User: The target is the epsilon chain of bacterial ATP synthase, and the site is mostly strands, bordered by loops and a helix.

Target sequence: MAEAKKTIHLELITPSEIAIHRDVYSIIAPGIDGYLGILPGHTNLITSLKPGKLILKFGEEEKVLRIGSGYLEVTPAQVILLTEFVKVSEEEREEMEKWAIEYEPHE

Starting nanobody sequence: QVQLVESGGGLVQPGGSLRLSCAASGFTISDYVMTWVRQAPGKGPEWIADIYGSGSPIRDDSTKGRFTISRDNAKNTLYLQMTSLKPEDTALYYCTAIGWGPGYFGYSDEYRGPGTQVTVSS

Predicted complex (target, then binder):
């Protein structure tokens, strides 16, 4: 029996680009008062972020990114995350380019 | 009860090696982001490496090639293999865990151990 998975649409934006545009199962982000987790159906929230780890689950994968200071907005439609930078290794950068932007499937 | 206990530190000569352990109880480490961090006297905490789920380990460039993070899920233990140690590697090394707390939707917290001292000196 197939079950439709519930997801959150994430937009991660730096000054130079939209670095992530995809659906994820969960987000853990470095809020100014501690790490906070966002699941589908999370209440509305606006908070500041400190430099730290952004943790994402999607598909069969989990990703950990280091991000700078920033800002998080959670709405019913999406999560917008603004950050000064995303720090990734050379190996991770090439991989990230393949998973970070998810295109809607065509019919 | 969540608990993290590091071990394996000590005094070592430059060029030497150490293997640090971080034994976890009260949670399953494969469900958490596990991290090694170090803090030298008079400096802020410095991230070394993470490991999470089935993903590849993420390492900081400053210790890349000398330090390797790994875990043994059956023993619920995180490791840091350190080689080619230098005096500037002298620090308190501790592990952290970030993951979902039981029974609370949308909440997570960061757990950390007390650390193990590594001293690199001739």

How are candidates compared?

Model: Each faces the incumbent, the best design so far. All structures and binding effects are computed, not measured. Numbering is sequential along each chain, with no antibody scheme.

User: What about leucine in place of Gly53, a CDR2 residue grazing target Glu62?

Model: Computed binding goes down. No reliable pose emerges to show why.

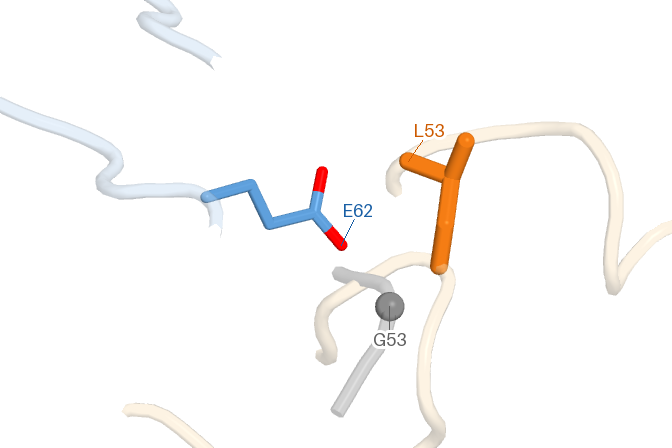
Leucine in place of Gly53 near target Glu62, with the old residue gray, the new orange and the target blue. These views use one predicted model apiece and draw its polar contacts as dashes; the description keeps to bonds found in a majority of the models.

User: And serine in place of Gly106 in CDR3, which shares a backbone hydrogen bond with target Gly37?

Model: It is predicted to be harmful. The pose becomes uncertain; that bond may need glycine's flexibility.

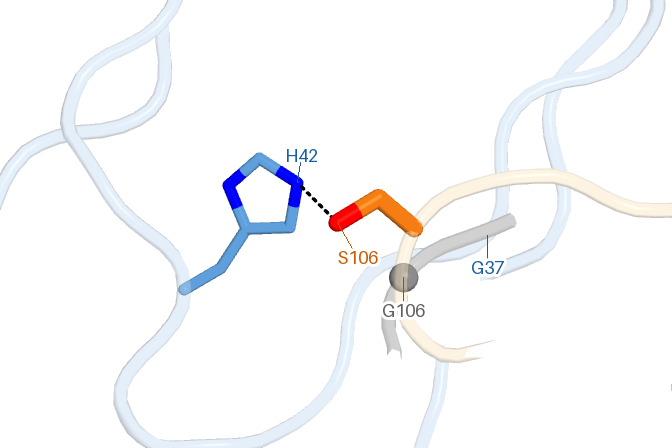
Serine in place of Gly106, with target Gly37 and His42.

User: Binder Tyr52 rests against target Ile55, Glu62 and Val64. What does tryptophan do in its place?

Model: Predicted affinity falls. There is no dependable pose, perhaps because the wider ring fits poorly.

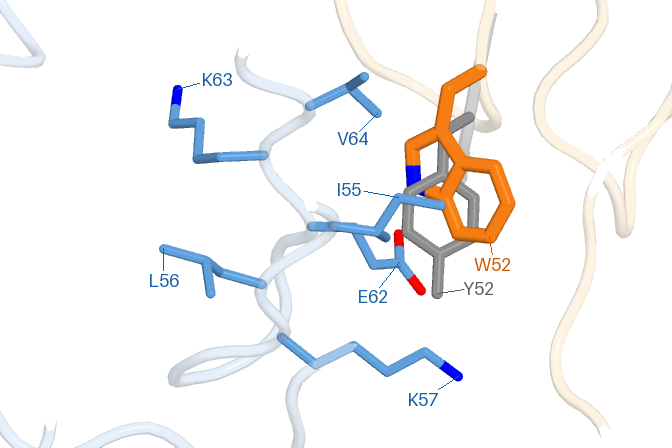
Tryptophan in place of Tyr52, with target Ile55, Glu62 and Val64.

User: Consider serine in place of Tyr52, leucine in place of Gly53 and alanine in place of Ser108, which skims target Ile28 and Tyr35 through Gly37.

Model: The modelled interaction gets much stronger, making this the incumbent. Binder Ala108 contacts target Ile28 and pairs backbones with Tyr35, Leu53 leans on target Glu62, and Ser52 makes only light contact. Binder Ile58 gains target Lys87, Val88 and Ser89, while binder Asp60 loses its salt bridge to Lys87. Leu53 alone is unfavorable, so context seems to matter, but no single change can take the credit.

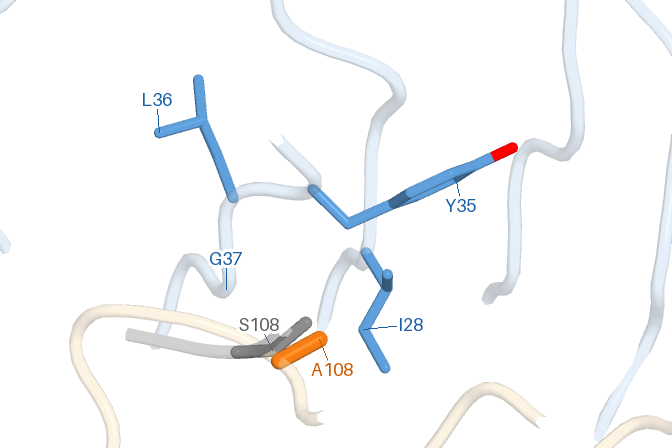
Alanine in place of Ser108, with target Ile28 and Tyr35.

User: How about lysine in place of Arg59, which brushes target Lys87 from CDR2?

Model: Computed binding goes down. Lysine just reaches target Arg66, and binder Ile58 loses target Leu65, Lys87 and Val88, possibly explaining the drop.

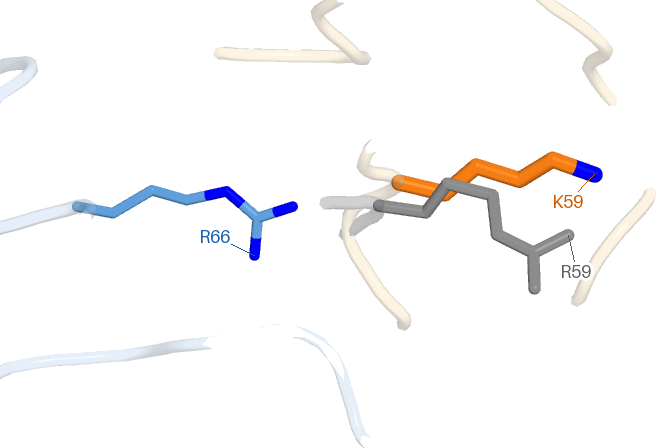
Lysine in place of Arg59, with target Arg66.

User: And arginine in place of Ser52, now lightly touching target Glu62 and Val64?

Model: It is predicted to be harmless but no better, so the incumbent stays. In a shifted pose, arginine bonds to target Glu62's backbone and forms a salt bridge with Glu92. Lost packing at binder Asp50 and Ile58 may offset this.

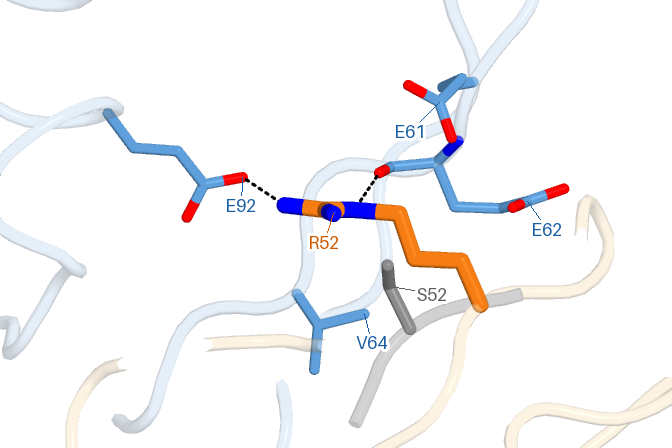
Arginine in place of Ser52, with target Glu61, Glu62 and Glu92.

User: Asp50 in CDR2 forms salt bridges with target Lys53 and Arg66. What if tryptophan takes its place?

Model: Predicted affinity falls sharply, with no settled pose. A bulky neutral ring probably cannot replace a charge between two basic residues.

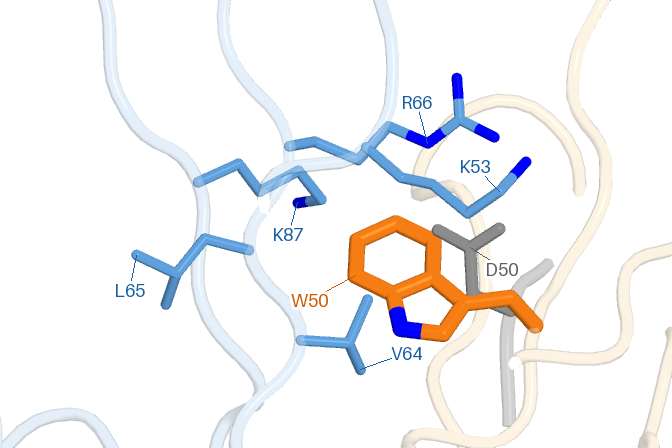
Tryptophan in place of Asp50, overlaid on the incumbent's pose, with target Lys53 and Arg66.

User: What about aspartate in place of Ser52, beside target Glu62 and Val64?

Model: The modelled interaction gets weaker. Aspartate sits close to Glu62, suggesting repulsion, and binder Ile58 loses packing.

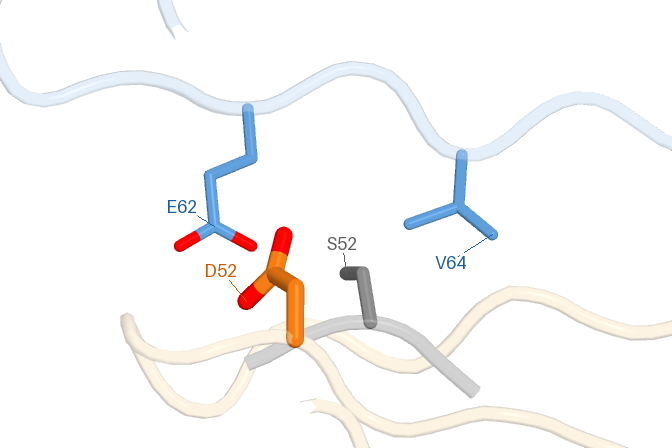
Aspartate in place of Ser52, with target Glu62 and Val64.

User: And leucine in place of Val33, which meets target Ile55 and Val64 from CDR1?

Model: This is predicted to be harmful. Leucine adds target Lys53, but binder Ile58 loses contacts, so the longer side chain may nudge the nanobody aside.

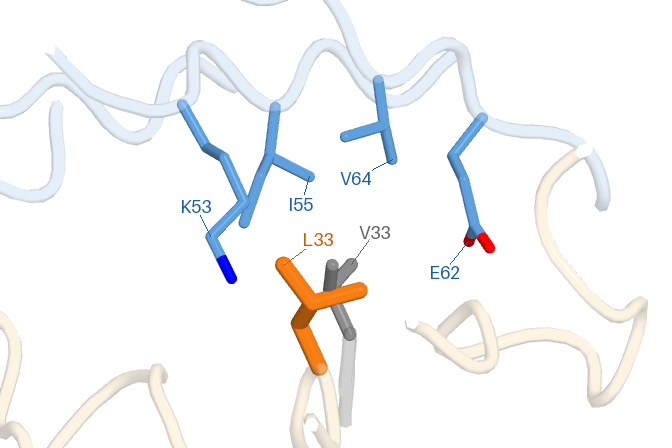
Leucine in place of Val33, with target Lys53, Ile55 and Val64.

User: Take aspartate in place of Thr35, glutamate in place of Thr96 and methionine in place of Ile98. Thr35 hydrogen-bonds to target Lys53, Thr96 grazes it, and Ile98 contacts target Tyr35, Lys53 and Ile55.

Model: Computed binding goes down steeply, and the pose is unresolved. Extra acids near Lys53 look attractive but may be costly to bury; methionine could also be responsible.

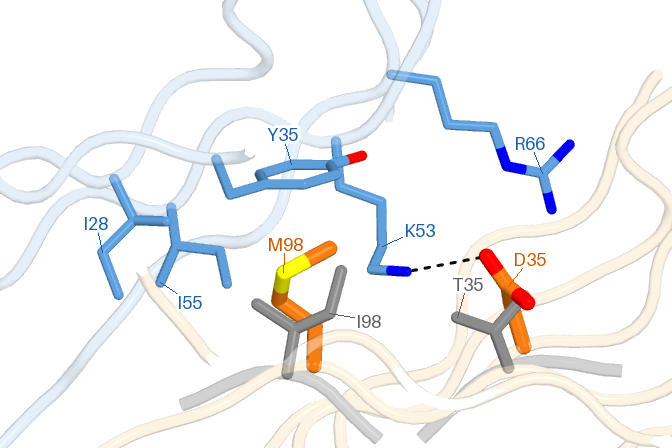
Methionine in place of Ile98 and aspartate in place of Thr35, with target Tyr35, Lys53 and Ile55.

User: What of phenylalanine in place of Ile58, arginine in place of Trp100 and aspartate in place of Tyr107? On the target, Ile58 lies against Val64, Leu65 and Lys87 through Ser89, Trp100 covers Ser26, Ile28, Gly37 and Leu39, and Tyr107 meets Leu36.

Model: Together they are predicted to be very harmful. No convincing pose remains. Charges probably suit this largely nonpolar surface poorly, though the effects cannot be separated.

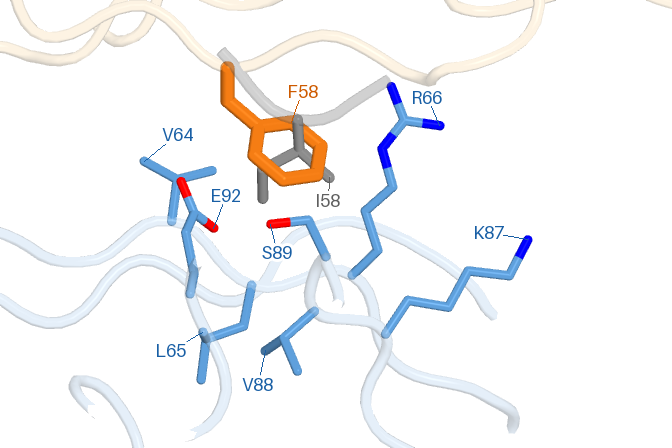
Phenylalanine in place of Ile58, with target Val64, Leu65, Lys87 and Val88.

User: And threonine in place of Phe105, which skims target Leu39 from CDR3?

Model: Predicted affinity rises, and this candidate becomes the incumbent. Threonine has no lasting target contact, but binder Tyr104 now settles against target Gly37 and hydrogen-bonds to its backbone. Removing the ring may let that neighbor approach.

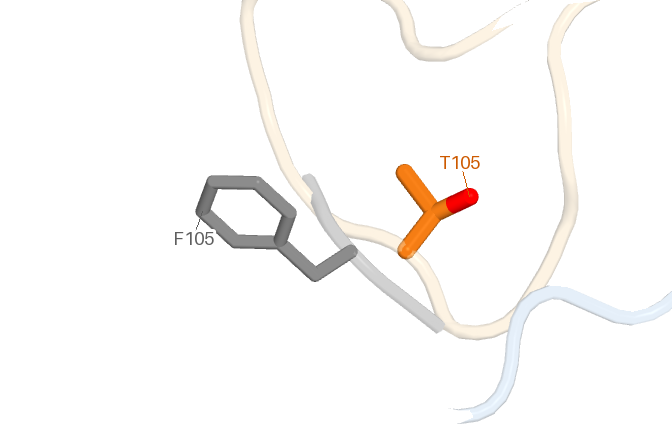
Threonine in place of Phe105, with the old binder overlaid on the new pose and no target residue close enough to draw.

User: How does threonine fare in place of Ile58, currently against target Lys87 and Val88?

Model: The modelled interaction gets weaker. Threonine holds no steady contact, probably being too short and polar. Binder Thr35 also loses its bond to target Lys53, and binder Asp50 its bridge to Arg66.

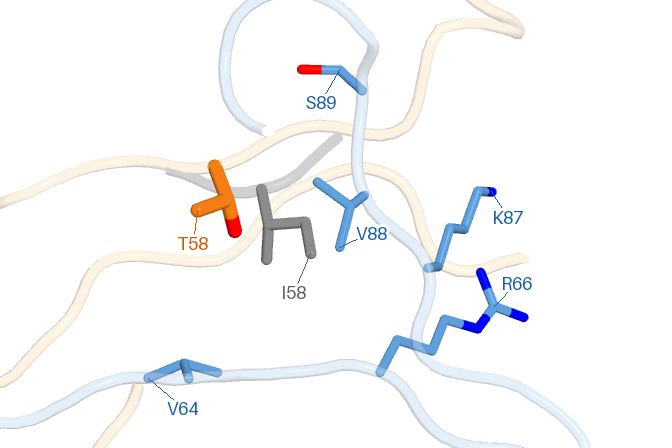
Threonine in place of Ile58, with target Lys87 and Val88.

User: Consider serine in place of Val33, glutamine in place of Thr35 and tyrosine in place of Asp50. Those residues engage target Lys53, Ile55, Val64 and Arg66.

Model: Predicted affinity falls a long way, leaving no trustworthy pose. Losing the salt bridges is a plausible contributor, as with tryptophan at position 50.

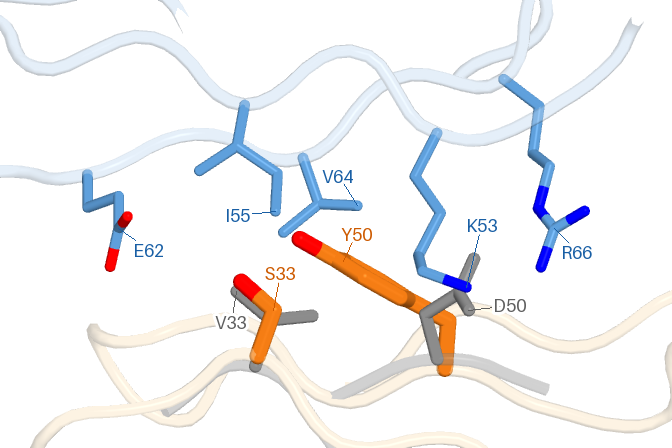
Tyrosine in place of Asp50 and serine in place of Val33, overlaid on the incumbent's pose, with target Lys53, Ile55 and Arg66.

User: What about leucine in place of Val33, glutamine in place of Trp100 and phenylalanine in place of Glu110? Their target partners include Ile55, Ile28 and Tyr35, respectively.

Model: Computed binding goes down heavily, and placement is uncertain. Leu33 is unfavorable alone in an earlier candidate, and losing tryptophan's broad face may compound that.

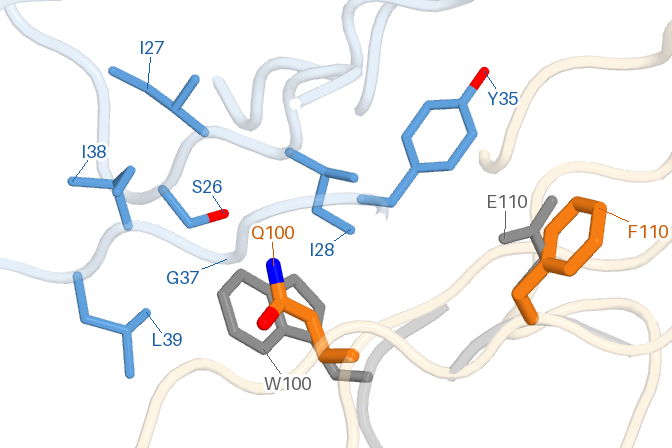
Glutamine in place of Trp100 and phenylalanine in place of Glu110, overlaid on the incumbent's pose, with target Ile28, Tyr35 and Leu39.

User: And just arginine in place of Glu110, against target Tyr35?

Model: The modelled interaction gets much weaker, with no clear pose. Charge reversal may matter, but that contact alone does not explain it.

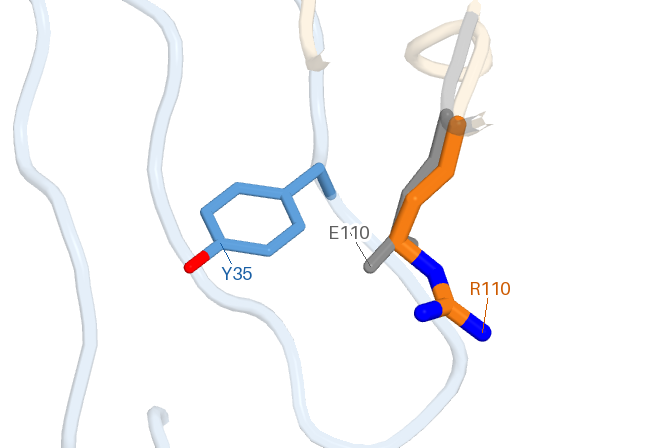
Arginine in place of Glu110, overlaid on the incumbent's pose, with target Tyr35.

User: What about valine in place of Ile98, among target Ile28, Tyr35, Lys53 and Ile55?

Model: It is predicted to be helpful and joins the incumbent. Valine keeps all but Ile28, while binder Val33 gains target Lys53 and binder Ile58 regains target Leu65. The smaller side chain may allow closer seating.

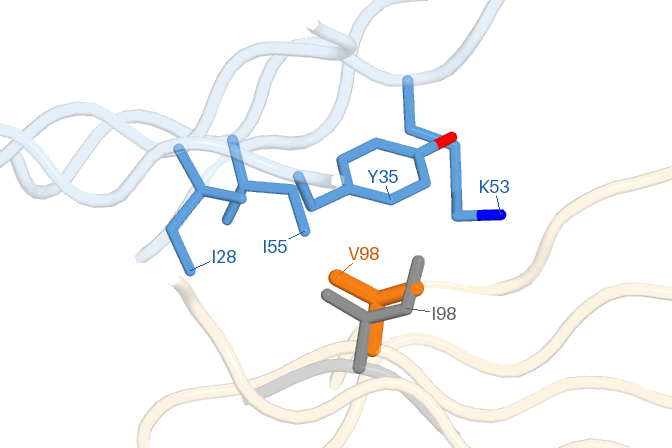
Valine in place of Ile98, with target Ile28, Tyr35, Lys53 and Ile55.

User: And tyrosine in place of Trp100, over target Ser26, Ile28, Gly37 and Leu39?

Model: Predicted affinity falls. Tyrosine keeps those partners and adds hydrogen bonds to the target backbone at Ile27 and Ile38, so tryptophan's larger surface seems to be worth more.

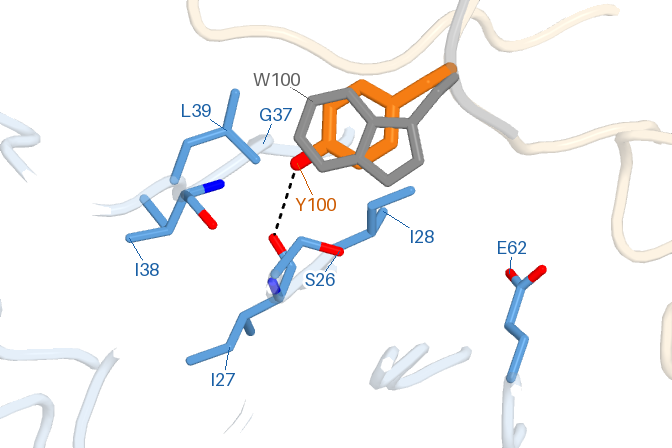
Tyrosine in place of Trp100, with target Ile27, Ile28, Ile38 and Leu39.

User: How about tyrosine in place of Ala108, which touches target Ile28 and pairs backbones with Tyr35?

Model: Computed binding goes down. Tyrosine contacts target Ile28, Tyr35 and Leu36, but binder Val98 loses Tyr35 and binder Tyr104 loses its bond to Gly37. The ring may displace its neighbors.

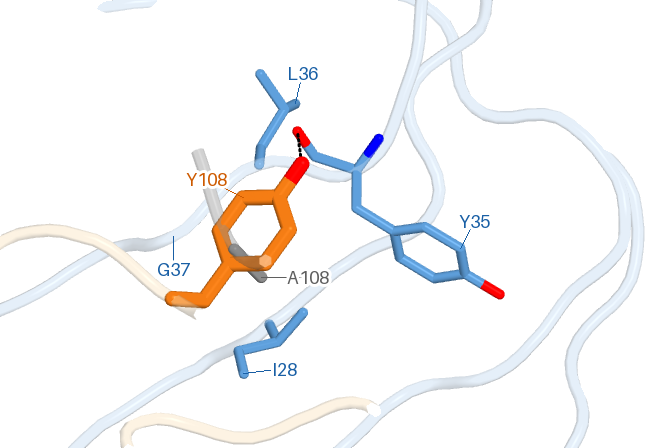
Tyrosine in place of Ala108, with target Ile28, Tyr35 and Leu36.

User: Which candidate ranks highest overall?

Model: The one carrying Ser52, Leu53, Val98, Thr105 and Ala108, with predicted binding far stronger than the start's.

Its sequence: QVQLVESGGGLVQPGGSLRLSCAASGFTISDYVMTWVRQAPGKGPEWIADISLSGSPIRDDSTKGRFTISRDNAKNTLYLQMTSLKPEDTALYYCTAVGWGPGYTGYADEYRGPGTQVTVSS

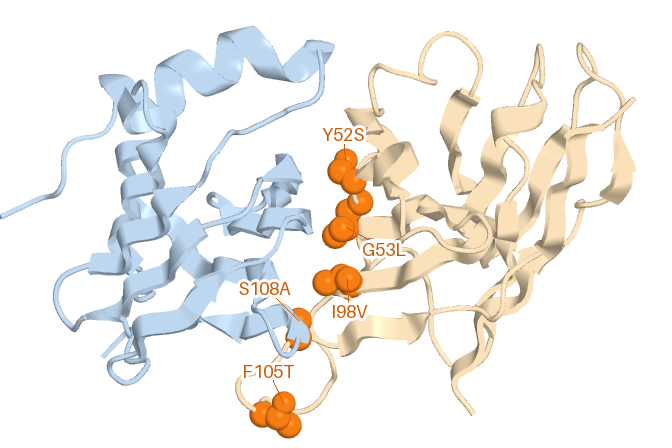
The whole complex, with the target pale blue, the binder pale orange and side chains differing from the start as orange spheres.

User: What does this target want from a binder?

Model: The predictions favor a CDR3 that hydrogen-bonds to the target backbone at Tyr35 and Gly37, using binder Tyr104, Gly106 and a small Ala108. That loop also does best with a broad aromatic at 100, compact valine at 98, threonine over phenylalanine at 105 and glutamate at 110.

Target Lys53 and Arg66 favor the binder's acidic Asp50, supported by Thr35. Binder Val33 and Ile58 supply branched nonpolar packing, and Leu53 is favored in company with Ser52 and Ala108.

The predictions discourage added bulk at binder positions 33, 50, 106 and 108, aspartate or tryptophan at 52, and arginine at 110. New contacts often fail to pay when neighboring residues lose theirs.